The target is a DUF669 domain-containing protein, possibly just one domain of it: MSIRDRVNSVKESWNVASDGINDGYQGLESGEYLVMAAKITRSDWDTVNVRAEVIEGENTGTNDFISLGVDELKKDGTPLPDFVIDRNIKTISKLAYVLGVDIPDEAWDDVGDLVEVFKPAEGGMFKMILTVKPNKKRPEYPFKEYDFEKVDANELPNTEIDVADEDIPF

The starting design is a 64-residue minibinder: SEEEEAYEMAFDALELIAKRLGVDLEDAMGHLPIWERTSDTTVLVYMPGAVYRYNAETEELKEI

Backbone model:
């Protein structure tokens, strides 16, 4: 490919007057990551927000933010569709499972209570399965999808997990 | 492709939702928006506590 062809390709999606040289999506690519639930909070949108920090590999220290809705109702008091509610419940239930959290039935009624149920799991590790779907119109804003798996004890990074003497015999 | 067209409509809707709410687009997308294409030109976008209908032909966004 000639440099002339490369110049044309760059100009199709990059505007010299307004875009930076390192423009584009700078987050995690699609993949499986061992992460720590570094912070679990109630967002300003009344969602369960998890700051997931990668704890092994080339992306160690990179944060990714997961925001999980729990609403049953729209602001006017009418219900959201069942499939939206069900997907949200399933996603939060999977997160609880991989972090070893038992959600009491009553905690589902209030996002603050739900977040409090997750707070003891801060620092817990899980496998984050991230799918990043390209957005050709705006590459810096890809669509992301999440799934979660429990961490196999044999997959834990020794140095990141060994911050406490109790975890290593010596 | 039809999947790419649906993603483009959902994204166009999210841009308008973010502007209407006065939030950054990254913040709006961070809620893992659920969407449902209801016609060649119409998509529903499900946000926390709200549903938006977007028509790509008219570029109209309506909270429903």
């Amino acid at each position: 490919m000639s440099i002339r062809d490369r110049v044309n390709s760059v100009k199709e999606s990059w505007n010299v007057a307004s875009d930076g040289i390192n423009d584009g999506y700078q987050g995690l690519e699609s993949g499986e990551y061992l992460v720590m639930a570094a912070k679990i909070t109630r967002s300003d949108w009344d969602t369960v927000n998890v700051r997931a920090e990668v704890i092994e590999g080339e992306n160690t220290g990179t944060n990714d933010f997961i925001s999980l809705g729990v609403d049953e109702l729209k602001k006017d008091g009418t219900p959201l569709p069942d499939f939206v509610i069900d997907r949200n419940i399933k996603t939060i239930s999977k997160l609880a499972y991989v972090l070893g959290v038992d959600i009491p039935d009553e905690a589902w009624d209030d996002v603050g209570d739900l977040v409090e149920v997750f707070k003891p799991a801060e620092g817990g590790m899980f496998k984050m399965i991230l799918t990043v779907k390209p957005n050709k119109k705006r590459p810096e804003y890809p669509f992301k999808e999440y799934d979660f798996e429990k961490v196999d004890a044999n997959e834990l990074p020794n140095t990141e997990i060994d911050v406490a003497d109790e975890d290593i015999p010596f | 492709s039809e999947e790419e067209e649906a993603y483009e409509m959902a994204f166009d809707a999210l841009e308008l939702i973010a502007k209407r709410l006065g939030v950054d687009l990254e913040d709006a997308m961070g809620h893992l928006p659920i969407w449902e294409r209801t016609s060649d030109t119409t998509v529903l976008v499900y946000m926390p506590g709200a549903v938006y209908r977007y028509n790509a032909e008219t570029e109209e966004l309506k909270e429903i």

The site has several parts. Target W45 sits in a loop, surrounded by binder side chains. Target Y141 and F143 meet the binder's two helices, next to a basic stretch containing K133, K136, K137 and R138. The binder's strands lie against a target helix carrying F83, V84 and R87, and reach a target loop with D71, K74 and K75. All structures and binding effects here are inferred by computation rather than measured.

## Variant 1: positions 31 and 34

Replacing H to K at position 31 and I to D at position 34 is computed to be strongly unfavorable. Binder H31, in helix 2, rests against target W45 and S67 and hydrogen bonds to both, while binder I34, in strand 1, covers target F83, V84 and R87.

The variant cannot be placed reliably on the target, so its contacts are unknown. Putting a carboxylate against a largely nonpolar patch is plausibly costly, but the effects of the two replacements cannot be separated. The start remains the working design.

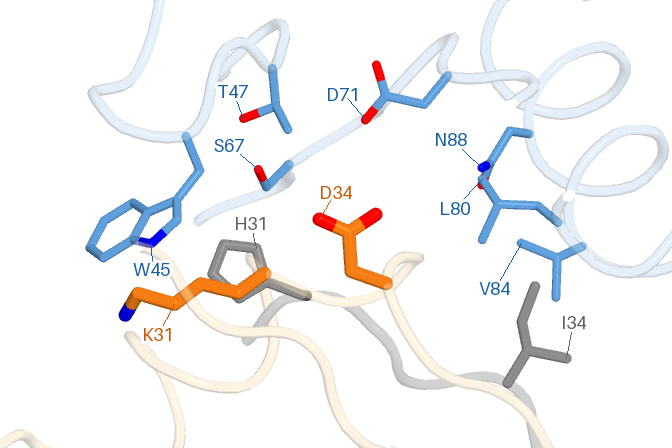
H to K at position 31 and I to D at position 34 near target W45, S67 and V84, with old side chains gray, new ones orange and target residues blue. Here and below, any dashes link polar atoms that lie close in one sampled model; the text counts only contacts that most of the models share.

## Variant 2: position 46

With Y to L at position 46, the binder is predicted to bind more weakly. The tyrosine extends from strand 2 onto target P81, F83 and V84, and the leucine version yields no trustworthy binding geometry. Leucine is also hydrophobic, which suggests that the ring's reach, flat face or hydroxyl matters. Tyrosine stays.

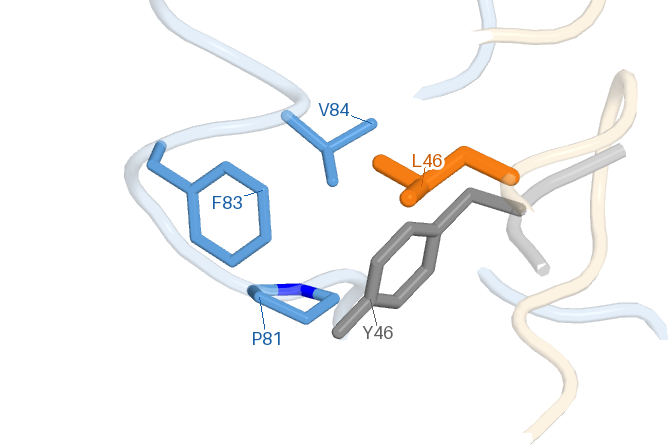
Y to L at position 46, with target P81, F83 and V84.

## Variant 3: position 49

G to K at position 49 is computed to be favorable. This loop glycine interacts only through its backbone, hydrogen bonding to target D71 and K75. Lysine keeps the backbone bond to K75 and lays its side chain against target D46 and D71, forming salt bridges with both.

Supplying a positive charge to this acidic pair probably outweighs the contact lost between binder E36 and target F83. K49 joins the working design.

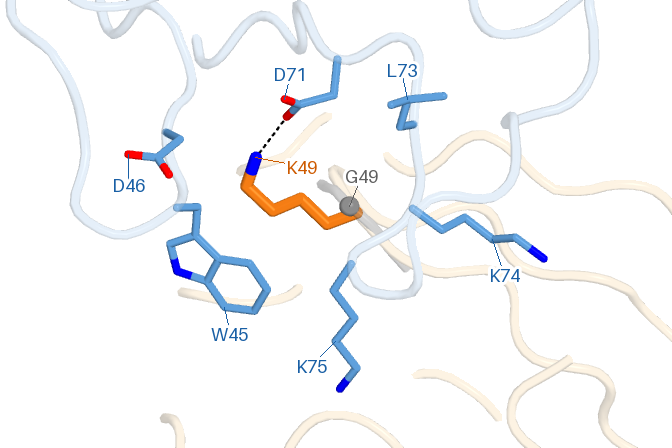
G to K at position 49, with target D46, D71, K74 and K75.

## Variant 4: position 15

The variant with E to W at position 15 is predicted to bind more weakly. The glutamate in helix 1 forms a salt bridge with target R138, which tryptophan only grazes. Binder D12 gains contact with target K137, but binder H31 loses its packing against target W45 and its hydrogen bond to S67. The bulky ring seems to offer little locally while unsettling the fit elsewhere, and it is not kept.

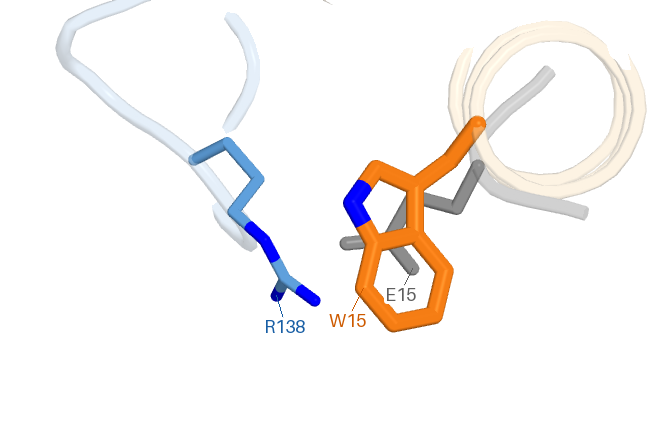
E to W at position 15, beside target R138.

## Variant 5: positions 28 and 34

Together, A to G at position 28 and I to A at position 34 are computed to be highly unfavorable. Binder A28 makes only marginal contact with target W45, whereas binder I34 sits on target F83, V84 and R87.

No dependable model of the new complex emerges. Glycine may loosen helix 2, and alanine may be too short to cover the target helix. Both variants lacking I34 fare very poorly, which points to that residue, though each carries a second replacement. The working design is unchanged.

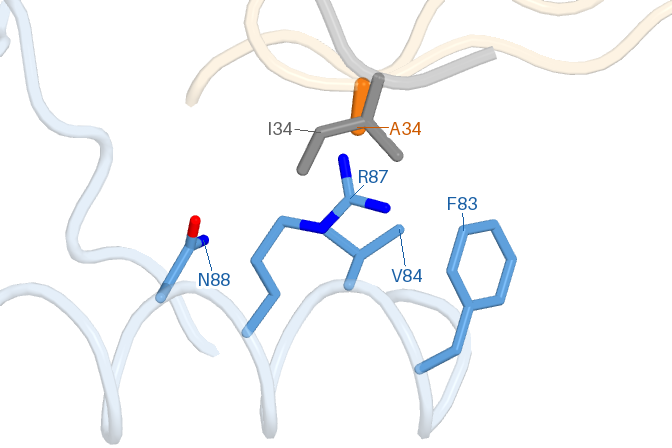
I to A at position 34, with target F83, V84, R87 and N88.

## Variant 6: position 7

Y to R at position 7 gives a design predicted to bind more tightly. In the working design, this helix 1 tyrosine hydrogen bonds to the backbone of target K133, P134 and N135, and lies against those residues and F143. Arginine retains only the packing with K133 and F143, and brings its positive charge close to that of K133.

The contacts do not explain the gain. R7 is carried forward alongside K49.

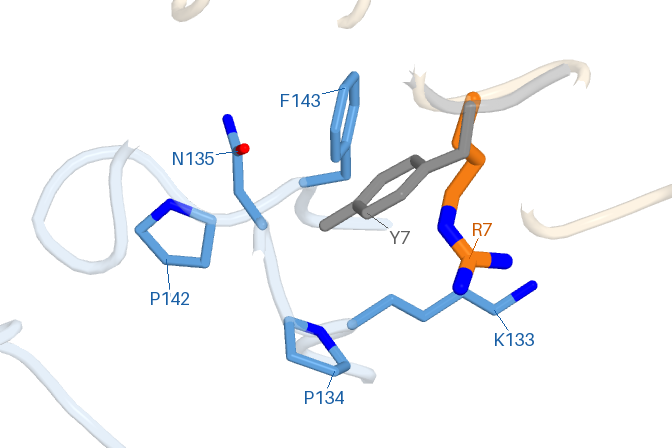
Y to R at position 7, with target K133, P134, N135 and F143.

## Variant 7: position 25

After L to F at position 25, the binder is predicted to bind much more weakly. Leucine in helix 2 touches target Y141, and phenylalanine reaches R138 as well. However, target K137 loses both its packing with binder F11 and its salt bridge with binder E15. One reading is that the larger ring displaces the basic loop, so that a local gain costs contacts nearby. Leucine is retained.

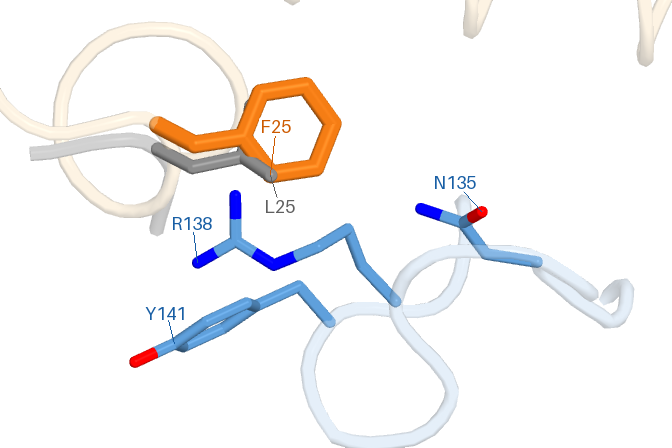
L to F at position 25, with target N135, R138 and Y141.

## Variant 8: position 36

E to V at position 36 is computed to be about neutral. The strand 1 glutamate hardly reaches target F83, while valine settles against the ring. The pairing is chemically sensible but apparently adds too little to matter, so the working design keeps E36.

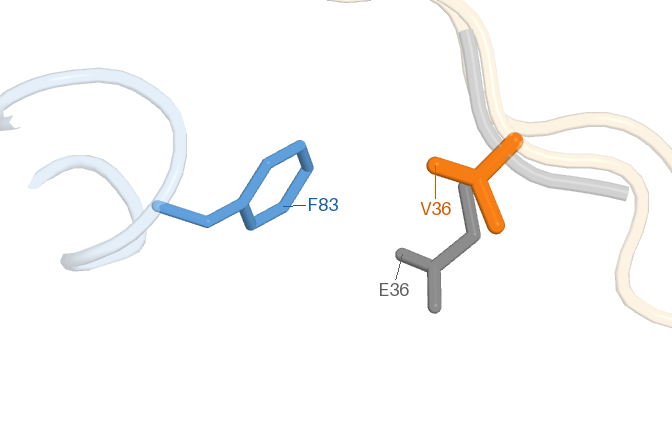
E to V at position 36, beside target F83.

## Variant 9: position 48

The replacement P to A at position 48 is computed to be favorable. The loop proline rests on target W45 and T47, whereas alanine only brushes target W45 and K75.

Other contacts shift in both directions. Binder E15 gains packing with target K137, and binder H31 with target S67. Meanwhile, binder L21 leaves target W45, binder Y46 leaves target P81 and F83, and binder E3 approaches the like charge of target E145. A more flexible loop may let the binder reseat, but these mixed changes give no clear reason for the result. A48 enters the working design.

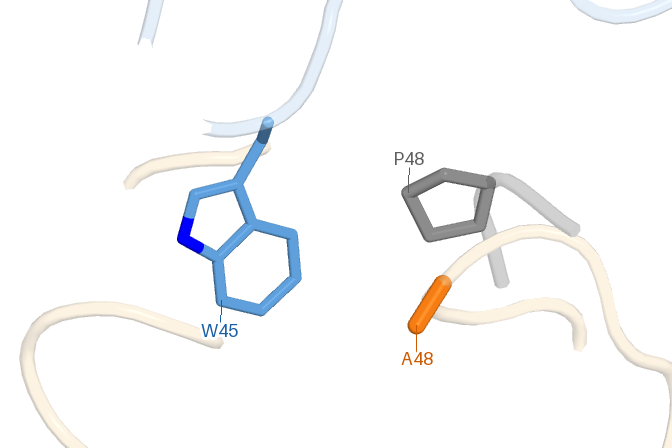
P to A at position 48 near target W45, with the old binder laid onto the new pose.

## Variant 10: position 27

With D to E at position 27, predicted binding is essentially unchanged. Either acid, projecting from helix 2, lies against target W45 and hydrogen bonds to it. The extra methylene seems to be tolerated without adding anything, and D27 stays.

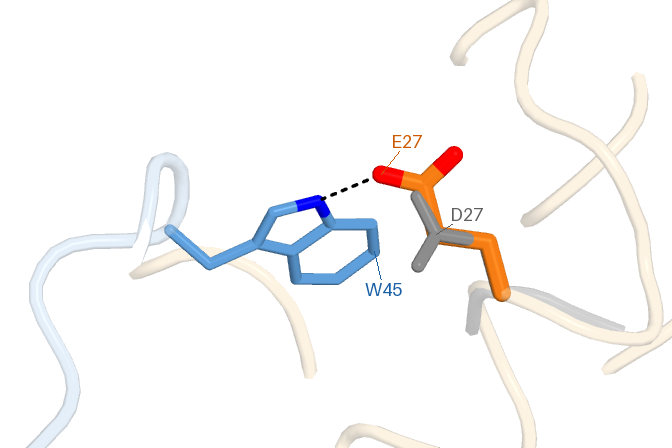
D to E at position 27, beside target W45.

## Variant 11: position 31

H to F at position 31 is computed to be unfavorable. Histidine contacts target W45 and S67, while phenylalanine keeps W45 and trades S67 for target T47. Binder D27, a helical turn away, also loses its hydrogen bond and packing with target W45.

The smaller, polar ring probably suits this spot between a tryptophan and a serine better than a purely hydrophobic one. H31 is kept.

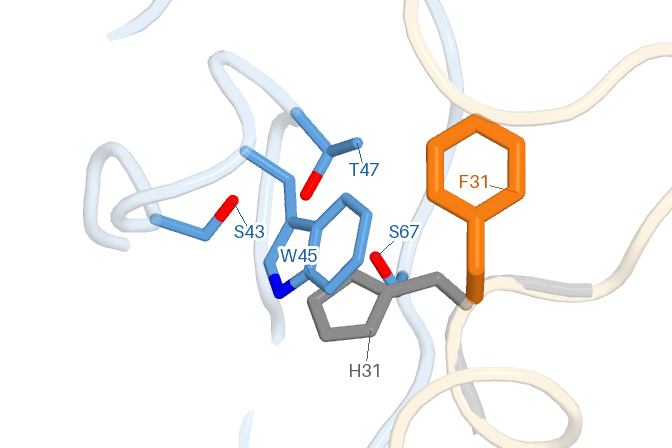
H to F at position 31, with target S43, W45, T47 and S67.

## Variant 12: positions 29, 35 and 51

A variant combining M to I at position 29, W to R at position 35 and V to I at position 51 is predicted to bind more weakly. Binder M29 in helix 2 spans target Y141 and F143, but isoleucine reaches only Y141. In strand 1, arginine exchanges the tryptophan's contact with F143 for a salt bridge to target E145. In strand 3, I51 keeps target P81 and adds F83. Binder E3 also loses a salt bridge with target K133.

Uncovering F143 is a plausible cause, although no replacement is tested alone. None is carried forward.

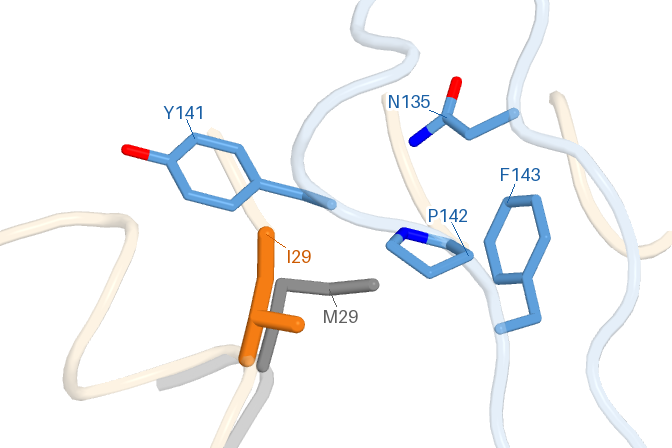
M to I at position 29, with target Y141, P142 and F143.

## Variant 13: position 23

V to I at position 23 is computed to be unfavorable. Both side chains contact target W45 from the loop between the binder's helices. With isoleucine, binder H31 gains a hydrogen bond to that tryptophan, but binder D27 loses its hold on it, and binder E15 no longer lies against target K137. Even one added carbon may be enough to rearrange this crowded area. Valine remains.

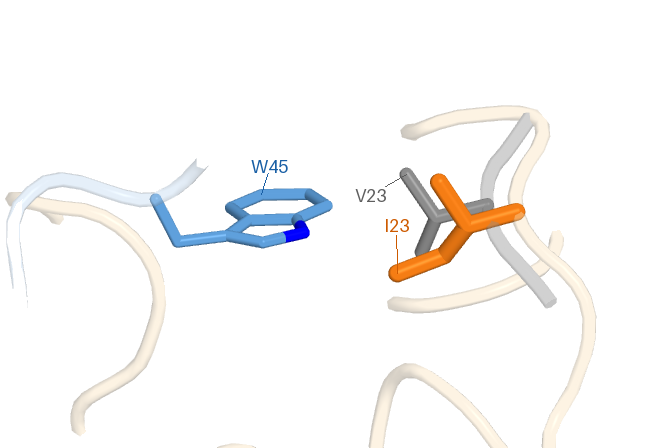
V to I at position 23, beside target W45.

## Variant 14: positions 26 and 33

With E to A at position 26 and P to Q at position 33, the binder is predicted to bind more tightly. Position 26 in helix 2 touches target Y141 either way. In strand 1, proline scarcely meets target R87, whereas Q33 hydrogen bonds to R87 through its backbone and to the backbone of target S67 through its side chain.

Binder L21, H31 and L32 gain contacts with target W45, S67 and F143, respectively, while binder L32, L44 and Y46 lose contacts with target Y146, F83 and D71. The new hydrogen bonds could explain the gain, but the alanine may also contribute. Both replacements join the working design.

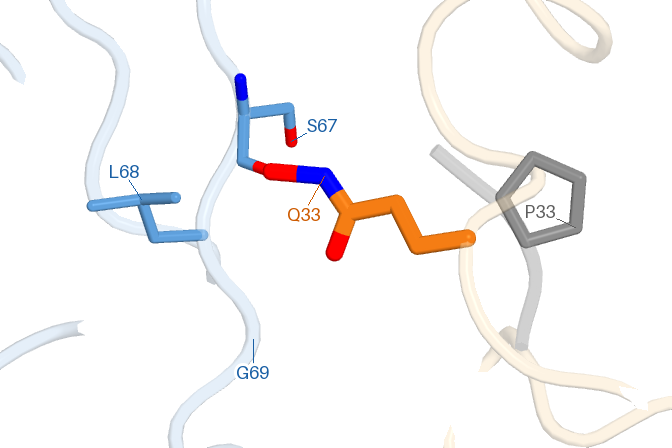
P to Q at position 33, with target S67, L68 and G69.

## Variant 15: positions 28, 35 and 48

The combination of A to I at position 28, W to I at position 35 and A to P at position 48 is computed to be favorable. Binder I28 presents a larger nonpolar side chain to target W45, and I35 preserves the contact with target F143. The restored proline touches target T47 as well as W45. Binder V23 and E36 come away from target W45 and F83, respectively, and Q33 loses its bond to target S67.

Fuller packing at position 28 and isoleucine's preference for strands at position 35 are possible reasons. Alanine was preferred when position 48 changed alone, so proline need not be helping here. All three replacements are carried forward.

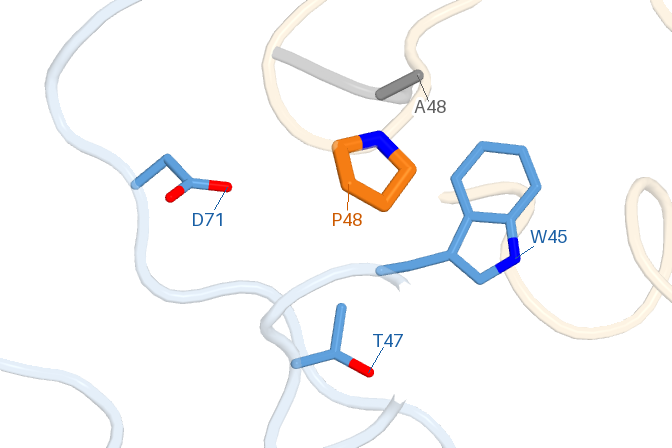
A to P at position 48, with target W45, T47 and D71.

## Variant 16: position 15

E to I at position 15 leaves predicted binding about the same. The glutamate now pairs with target K137, while isoleucine finds no lasting partner, and binder A26 loses contact with target Y141. This salt bridge therefore looks dispensable, which suggests that the earlier tryptophan's penalty had more to do with its bulk than with the lost charge. The working design retains E15.

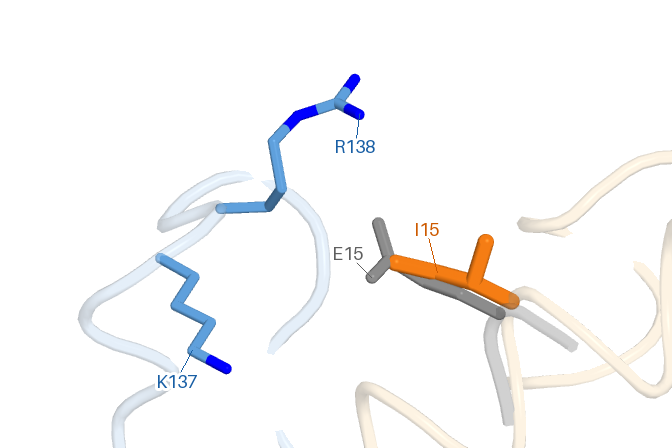
E to I at position 15, with target K137 and R138.

## Variant 17: positions 7, 27 and 32

Taken together, R to H at position 7, D to F at position 27 and L to K at position 32 are computed to be strongly unfavorable. Histidine keeps target F143 but loses K133. Phenylalanine still touches target W45 but cannot make the aspartate's hydrogen bond, and binder L21 also leaves that tryptophan. The loop lysine gives up leucine's contact with F143 and sits near the positive charge of target R87.

A new backbone bond from K32 to target S67, and contact between binder Q33 and target F143, evidently do not compensate. Charge repulsion and the lost interactions could all contribute. None of these replacements is kept.

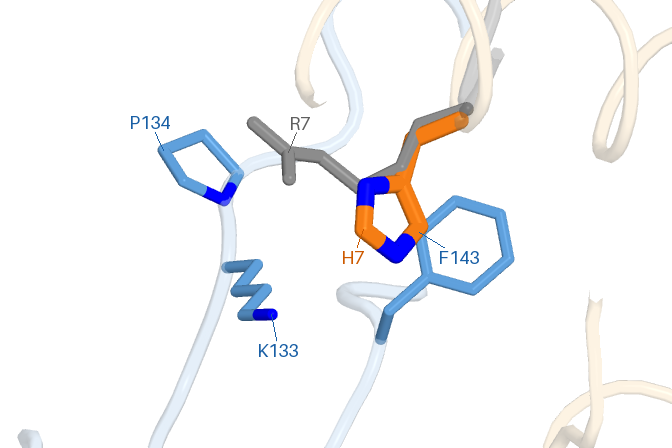
R to H at position 7, with target K133, P134 and F143.

## Variant 18: positions 11, 12 and 32

F to G at position 11, D to T at position 12 and L to V at position 32 are jointly computed to be roughly neutral. Binder F11 in helix 1 lies against target N135, K137, R138 and Y141, whereas glycine only skims N135 and F143. Threonine turns the salt bridge with K137 into a hydrogen bond, and valine drops the contact with F143. Binder E15 and D27 also lose their links to target K137 and W45.

In return, binder R7 hydrogen bonds to the backbone of target P134, binder E8 pairs with target K136, and binder A10 meets target F143. Helix 1 may be compensating by settling differently. The working design stays as it is.

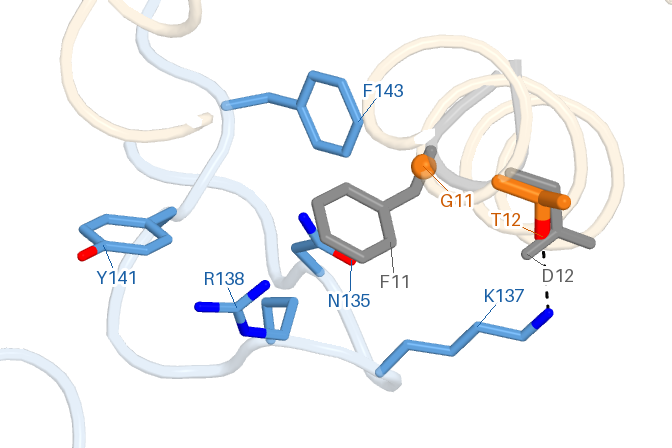
F to G at position 11 and D to T at position 12, with target N135, K137, R138, Y141 and F143.

## The best design and what the predictions favor

Variant 15 is the best overall and is predicted to bind far more tightly than the start: SEEEEAREMAFDALELIAKRLGVDLADIMGHLQIIERTSDTTVLVYMPKAVYRYNAETEELKEI

It differs from the start by R7, A26, I28, Q33, I35 and K49, and its interface is modelled with confidence.

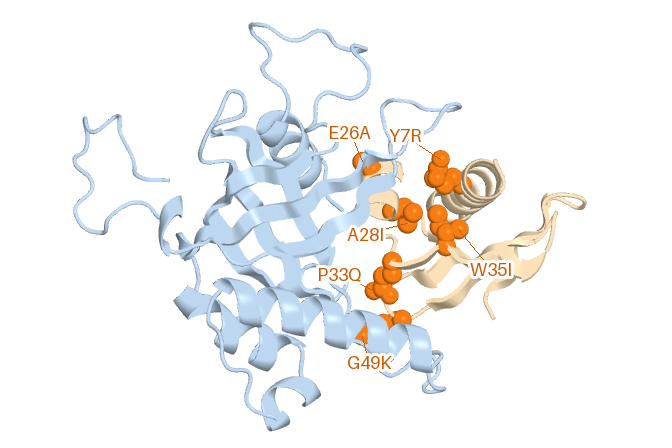
The whole final complex, with the target pale blue, the binder pale orange and the side chains that differ from the start as orange spheres.

The predictions favor a binder that covers the target's aromatic residues with closely fitting side chains. Against target F83 and V84, that means a hydrophobic I34 and an aromatic Y46. Target Y141 and F143 are covered by binder L25, M29, L32 and I35. Around target W45, the favored arrangement mixes the binder's nonpolar L21, I28, M47 and P48 with histidine at position 31 and either acid at position 27.

Among polar residues, lysine at binder position 49 has the clearest rationale, pairing with target D46 and D71. Arginine is favored over tyrosine at position 7 without an evident structural reason, and Q33 is supported only together with A26. The salt bridge from position 15 appears optional, as does extra packing at position 36.

The predictions argue against added bulk at binder positions 23 and 25, tryptophan at 15, phenylalanine at 31 and leucine at 46. Less directly, the combined replacements argue against a small or acidic residue at position 34, stripping contacts from target F143, and placing a positive charge beside target R87.